The target is the glyoxalase/bleomycin resistance protein/dioxygenase from Burkholderia.

Target sequence: MTETTPTMKLNHLSFPSADTLATARFFERYLGFTIAGSWDKSWILKRPGFDVVIDHVGDGVPAWPTNFHVGFELPSLDAVHALFARFKEEGVAMETDVFNNGRGSRFFCRAPGGVMFELNTRADAAPEYQGTFDD

Starting nanobody (VHH), numbered sequentially along the chain: QVKLQESGGGLVQPGGSLRLSCASSVPISRFNSLGWYRQAPGKQRELVAGIFQKEIILYADSVKGRFTISRDDAKNTVFLQMNSLTTEDTAVYYCNAFKKVGGDLLEYWGQGTQVTVSS

Modelled complex:
Amino acid sequence: MTETTPTMKLNHLSFPSADTLATARFFERYLGFTIAGSWDKSWILKRPGFDVVIDHVGDGVPAWPTNFHVGFELPSLDAVHALFARFKEEGVAMETDVFNNGRGSRFFCRAPGGVMFELNTRADAAPEYQGTFDD
Amino acid sequence: QVKLQESGGGLVQPGGSLRLSCASSVPISRFNSLGWYRQAPGKQRELVAGIFQKEIILYADSVKGRFTISRDDAKNTVFLQMNSLTTEDTAVYYCNAFKKVGGDLLEYWGQGTQVTVSS
């Protein structure tokens, strides 16, 4: 029997936004979070086991590192295309079209306030990537 | 210490109205946010209506125009007026209060009150 790394859980992210209410509403409308509270123009959102804090950073616009993003997995290729079409129609800032370079179909977009998201599926991934993110 | 107690739930016919109350054991002016959430069987808890930063009022799309959140600071009570109820509004309704103290995020939940909309 050997000692292992302490058990830990990834339980939240905190990041800035140029428009914190709009970011919070985007998370609630599209990404499965519930708005839970607010203070000083900042917001906390919750889903089972994971929180997001949207920080107010004054009147400036946050500078994002070039490839900073958060990924969400959808259950099917049809779901990826349907959400892509919905986002385009509803005026979400799209960074890419839907593409698949072997890891499954995906697209990138930006929420109000500047944070970038990846929406992906493994449904059409090459066999060697099917187990990615499995326990 | 802080206690929230909901009341006013019950059985109502479609098209009917209910008014939920949430009594706080402390002044509600101490909280940054006050809200009503609901959870139907098999679903995640969702925001129904909230008063955030004392002045920003948000409603779920499914209840906008039918529900009104309000507060009475003198009575330490938050209300949810629910009109034009449908069977889709059947859920346990929870009162919530949120407070930031220094670096701590504190939330308080009531025990919930059942609302059942049935013909």

All structures and binding outcomes described here are computational predictions, not measurements.

Q: What does E107I, in the nanobody's CDR3, do to the starting design?

A: Computed binding goes up. Glu107 forms a salt bridge with the target's Lys46, whereas Ile107 only grazes that lysine. The contacts do not explain the gain, though an exposed salt bridge can be worth little when water solvates both charges well. The E107I design becomes the baseline.

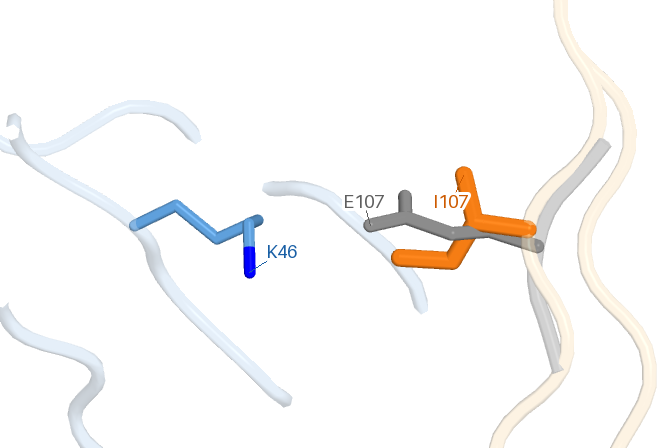
E107I beside the target's Lys46, with the old side chain in gray, the new one in orange and the target residue in blue. Each close-up shows one of several predicted models, with close polar atoms joined by dashes; only those that persist from model to model count as bonds in the text.

Q: How does the baseline respond to F98W in CDR3?

A: It becomes far less likely to bind, by the model. Phe98 lies against the target's Gly37, Ser38, Trp39 and Ile44, all in strands, and with Trp98 no reliable complex is predicted. The larger indole may not fit a surface that suits a phenyl ring. Phe98 stays.

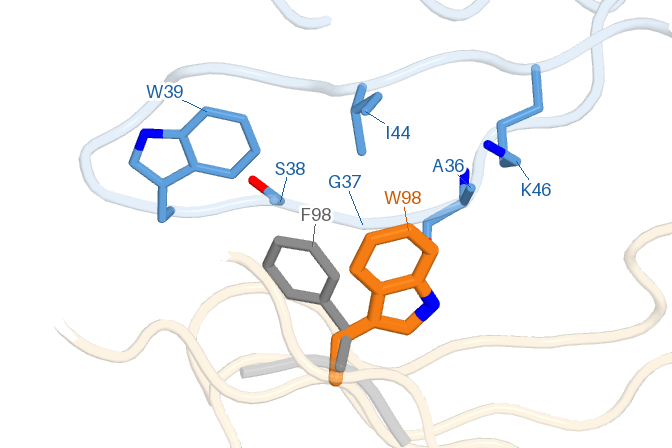
F98W with the target's Gly37, Ser38, Trp39 and Ile44.

Q: What follows from placing a lysine in CDR3 with I107K?

A: Computed binding goes down sharply. Ile107 sits at the edge of contact with the target's Lys46, and the Lys107 design cannot be placed with confidence. Repulsion between the two lysines is a plausible cause. The baseline keeps Ile107.

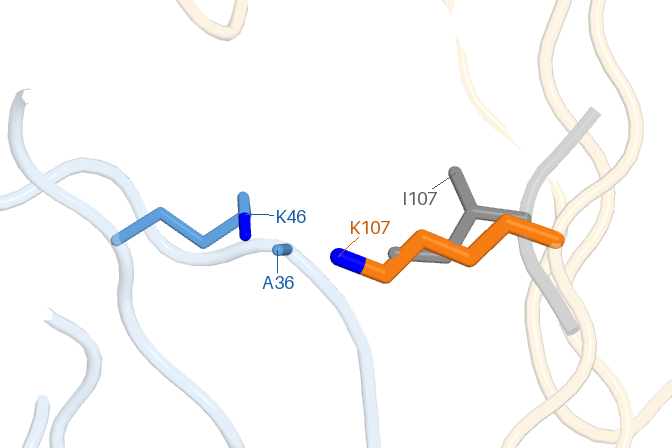
I107K near the target's Ala36 and Lys46.

Q: In CDR2, what is the effect of F52L?

A: By the model, this design is much less likely to bind. Phe52 covers the target's Ile35, Gly37, Ser38 and Trp43, while Leu52 leaves the binding mode uncertain. Leucine is also hydrophobic, so the loss suggests that the ring's size and flatness matter, perhaps because glycine leaves the target strand open to close packing. The substitution is dropped.

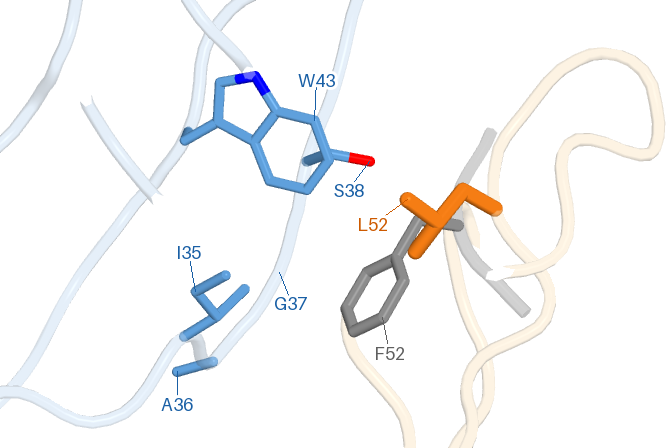
F52L with the target's Ile35, Gly37, Ser38 and Trp43.

Q: How does F52V/N96D, spanning CDR2 and CDR3, compare with the baseline?

A: Computed binding falls steeply, and no dependable arrangement of the two proteins emerges. Val52 lacks the ring that spans the target's Ile35 and Trp43, and Asp96 puts a charge where Asn96 lightly brushes the target's Ala36. Either could hurt, and their effects cannot be separated here. Neither is kept.

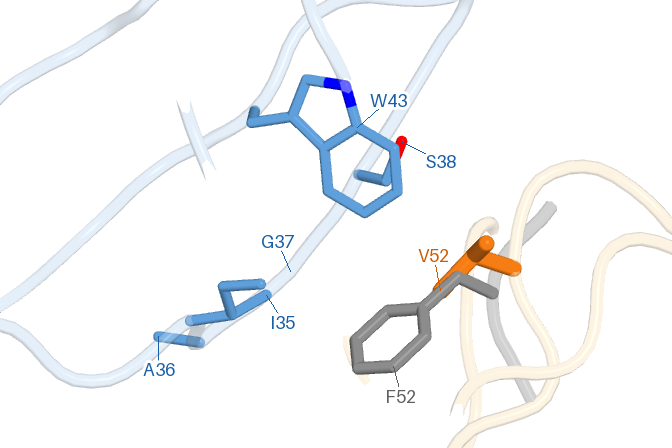
F52V with the target's Ile35, Gly37, Ser38 and Trp43.

Q: What happens when CDR3 takes the substitution K100Y?

A: Computed binding is essentially unchanged. Lys100 and Tyr100 both rest on the target's Trp39. A lysine's hydrocarbon stem and a tyrosine's ring can each lie along an indole, which may be why they serve about equally. The baseline retains Lys100.

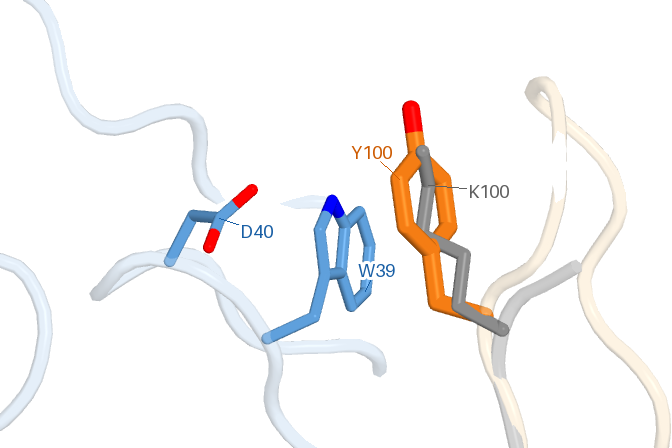
K100Y beside the target's Trp39 and Asp40.

Q: What comes of F52L/N96I, which puts aliphatic side chains in CDR2 and CDR3?

A: The model finds the design far less likely to bind. The baseline's Phe52 packing and the faint contact of Asn96 with the target's Ala36 give way to a complex too uncertain to interpret. F52L alone already causes a large loss, and Ile96 does not rescue it. The baseline stands.

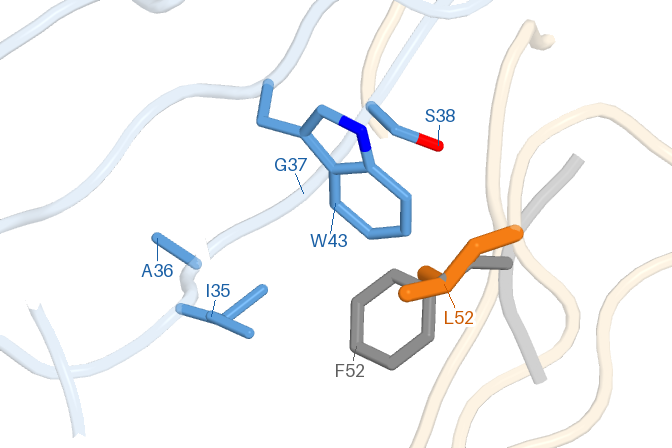
The F52L substitution among the target's Ile35, Ala36, Gly37, Ser38 and Trp43.

Q: How does a methionine in CDR3, F98M, fare?

A: Computed binding goes down, though less than with tryptophan. Phe98 meets the target from Gly37 to Trp39 and at Ile44, but the Met98 design has no trustworthy placement. A flexible chain probably cannot reproduce the broad, rigid face of the ring. Phe98 is retained.

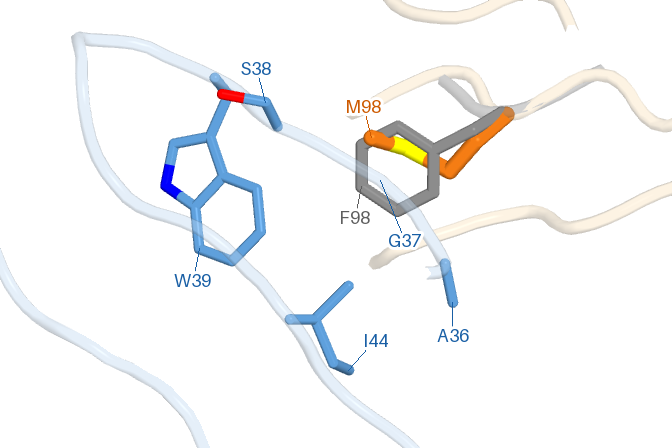
F98M with the target's Gly37, Ser38, Trp39 and Ile44.

Q: What does F52T/I56S, a pair of small polar residues in CDR2, do?

A: It makes binding much less likely, by the model. Phe52 and Ile56 both lean on the target's Trp43, and with Thr52 and Ser56 the nanobody is not reliably positioned. Loss of hydrophobic cover around that tryptophan is a reasonable explanation, although the share due to I56S is unknown. Both are discarded.

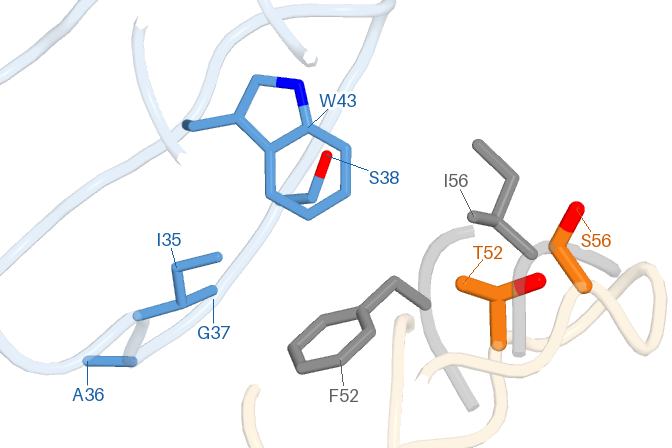
F52T/I56S laid onto the baseline's pose, with the target's Ile35, Gly37, Ser38 and Trp43.

Q: What is the result of R30S/Q53E, in CDR1 and CDR2?

A: The design is more likely to bind, by the model. Neither Arg30 nor Ser30 makes a lasting contact with the target. Gln53 packs against the target's Ser38 and Trp39 and hydrogen-bonds to Ser38 and the Lys41 backbone. Glu53 keeps the packing and the Lys41 bond, lacks the Ser38 bond in this structure, and adds packing and a backbone hydrogen bond at the target's Asp40.

Closer engagement of this loop may outweigh the like charge of Asp40, but an indirect effect of R30S cannot be excluded. Both substitutions join E107I in the baseline.

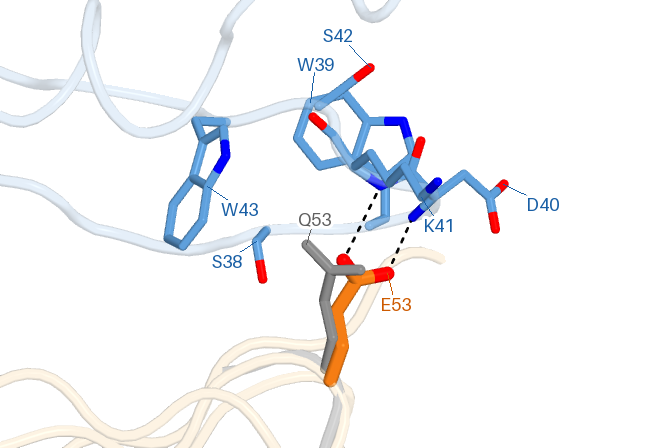
Q53E with the target's Ser38, Trp39, Asp40 and Lys41.

Q: How does this baseline take S33H/I107D, in CDR1 and CDR3?

A: Computed binding drops. Ser33 hydrogen-bonds to the backbone of the target's Ser38, whereas His33 bonds to the Ala36 backbone and lies against Gly37. Ile107, which in this baseline rests on the target's Lys46, gives way to an aspartate with no stable contact. The binder's Phe98 and Leu105 also lose touch with the target's Ser38 and Ile44, respectively. The pair seems to loosen CDR3 packing, though neither substitution can be blamed alone, and it is set aside.

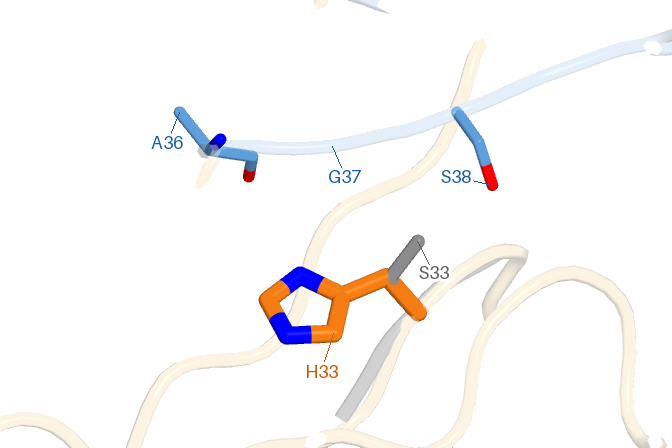
S33H with the target's Ala36, Gly37 and Ser38.

Q: What does I56W/L58I do in CDR2?

A: By the model, binding becomes less likely. Ile56 touches only Trp43 on the target, while Trp56 also reaches Leu21 and Lys41. Leu58 contacts both Trp43 and the target's helix residue Leu21, but Ile58 keeps only Trp43. Elsewhere, the binder's Ser33 gains a hydrogen bond to the target's Ser38. These contacts do not readily explain the decline, although the bulky tryptophan or the branching of isoleucine may fit less comfortably. Ile56 and Leu58 stay.

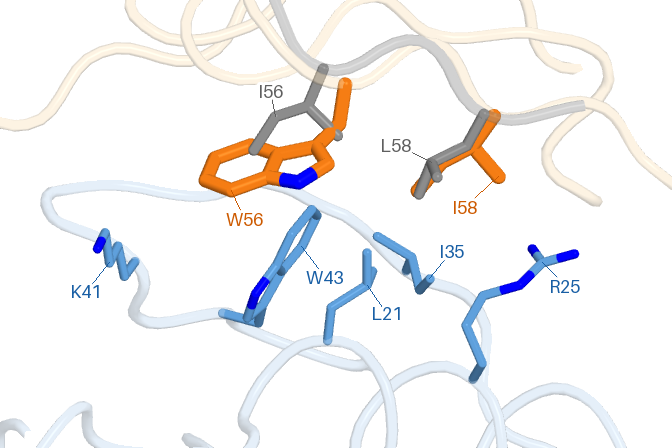
I56W/L58I with the target's Leu21, Lys41 and Trp43.

Q: Where does E53D/I107T, in CDR2 and CDR3, leave the design?

A: Computed binding stays about level. Asp53 reproduces the contacts of Glu53, including the hydrogen bonds to the backbone of the target's Asp40 and Lys41. Thr107 gives up the packing of Ile107 against the target's Lys46, while the binder's Asn32 gains a contact with the target's Trp39. Both substitutions may be tolerated, or their effects may cancel. The baseline is unchanged.

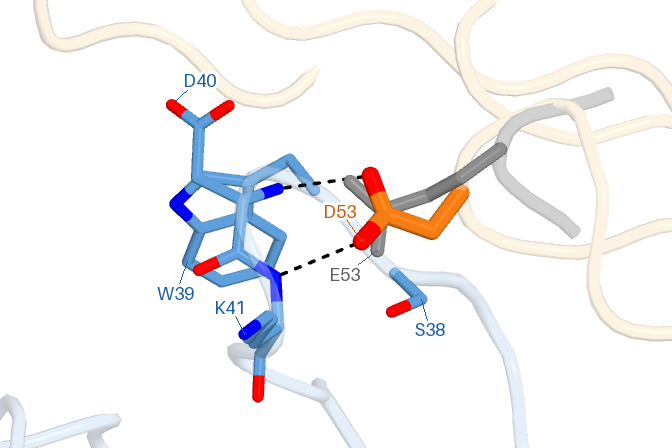
E53D with the target's Ser38, Trp39, Asp40 and Lys41.

Q: What is the effect of K100E/I107F, both in CDR3?

A: Computed binding goes up. Glu100 lies on the target's Trp39 as Lys100 does, although it brings a like charge near Asp40. Where Ile107 meets only the target's Lys46, Phe107 spreads over Ala36, Ile44 and Lys46. That wider nonpolar contact is a plausible source of the gain, but neither substitution is tested alone. Both enter the baseline.

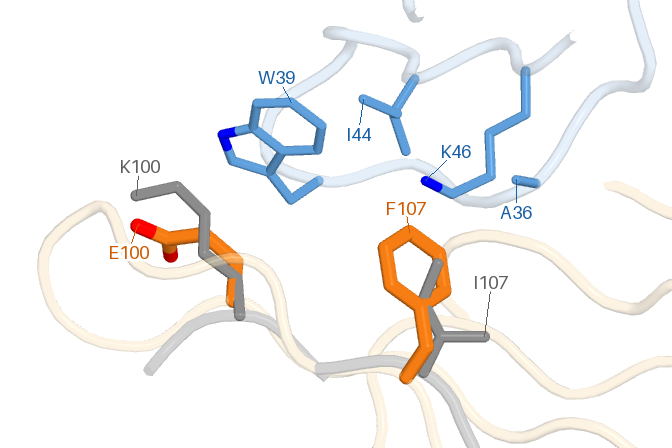
K100E/I107F with the target's Ala36, Trp39, Ile44 and Lys46.

Q: How does F98T, in CDR3, affect this baseline?

A: The design is far less likely to bind, by the model. In place of the packing of Phe98 against the target's Gly37, Ser38, Trp39 and Ile44, Thr98 only skims Ala36 and Gly37. The binder's Leu105 shifts from the target's Ile44 to Gly37, its Ser33 loses the bond to the Ser38 backbone, and its Glu100 is no longer near Asp40. The ring therefore appears to support the neighboring contacts as well as making its own. Phe98 stays.

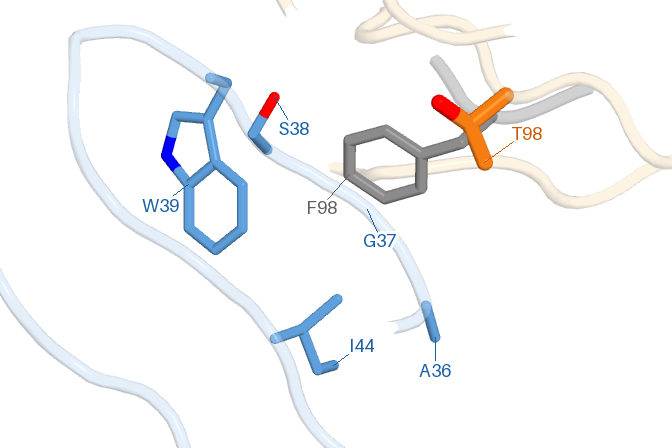
F98T with the target's Ala36, Gly37, Ser38, Trp39 and Ile44.

The best design overall carries R30S/Q53E/K100E/E107F relative to the start. By the model, it is far more likely to bind than the starting nanobody, and its interface is predicted with confidence.

Its sequence: QVKLQESGGGLVQPGGSLRLSCASSVPISSFNSLGWYRQAPGKQRELVAGIFEKEIILYADSVKGRFTISRDDAKNTVFLQMNSLTTEDTAVYYCNAFKEVGGDLLFYWGQGTQVTVSS

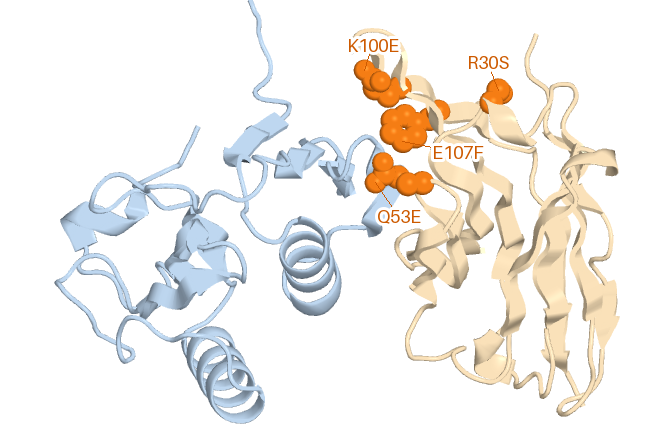
The whole final complex, with the target in pale blue, the binder in pale orange and the side chains that differ from the start as orange spheres.

The predictions favor a binder that lays two phenyl rings, Phe52 and Phe98, on the target's strands around Gly37 and Ser38. Phe52 extends to the target's Ile35 and Trp43, and Phe98 to its Trp39 and Ile44. Every design that replaces either ring has lower computed binding. Beside them, the binder's aliphatic Ile56 and Leu58 cover the target's Trp43, with Leu58 also reaching Leu21. At binder position 107, a hydrophobic side chain is preferred: isoleucine outperforms glutamate and lysine, and the best design has phenylalanine.

Polar contacts surround this core. The binder's Ser33 bonds to the target's Ser38 backbone, and either glutamate or aspartate at position 53 reaches the backbone of the target's Asp40 and Lys41. Position 100 appears permissive, with lysine, tyrosine and glutamate all resting on the target's Trp39. In the best design, the binder's Leu105 covers the target's Trp39 and Ile44, while framework residues Tyr37, Gln44, Arg45 and Asp61 engage the target's Ile35, Pro48, Thr34 and Arg29, respectively, though no substitution tests their importance.

The predictions argue against smaller, more flexible or bulkier residues at position 98, smaller nonaromatic ones at 52, a lysine at 107, and the pairs S33H/I107D and I56W/L58I. On this surface they appear to favor well-fitted nonpolar packing over simply adding contacts or pairing charges.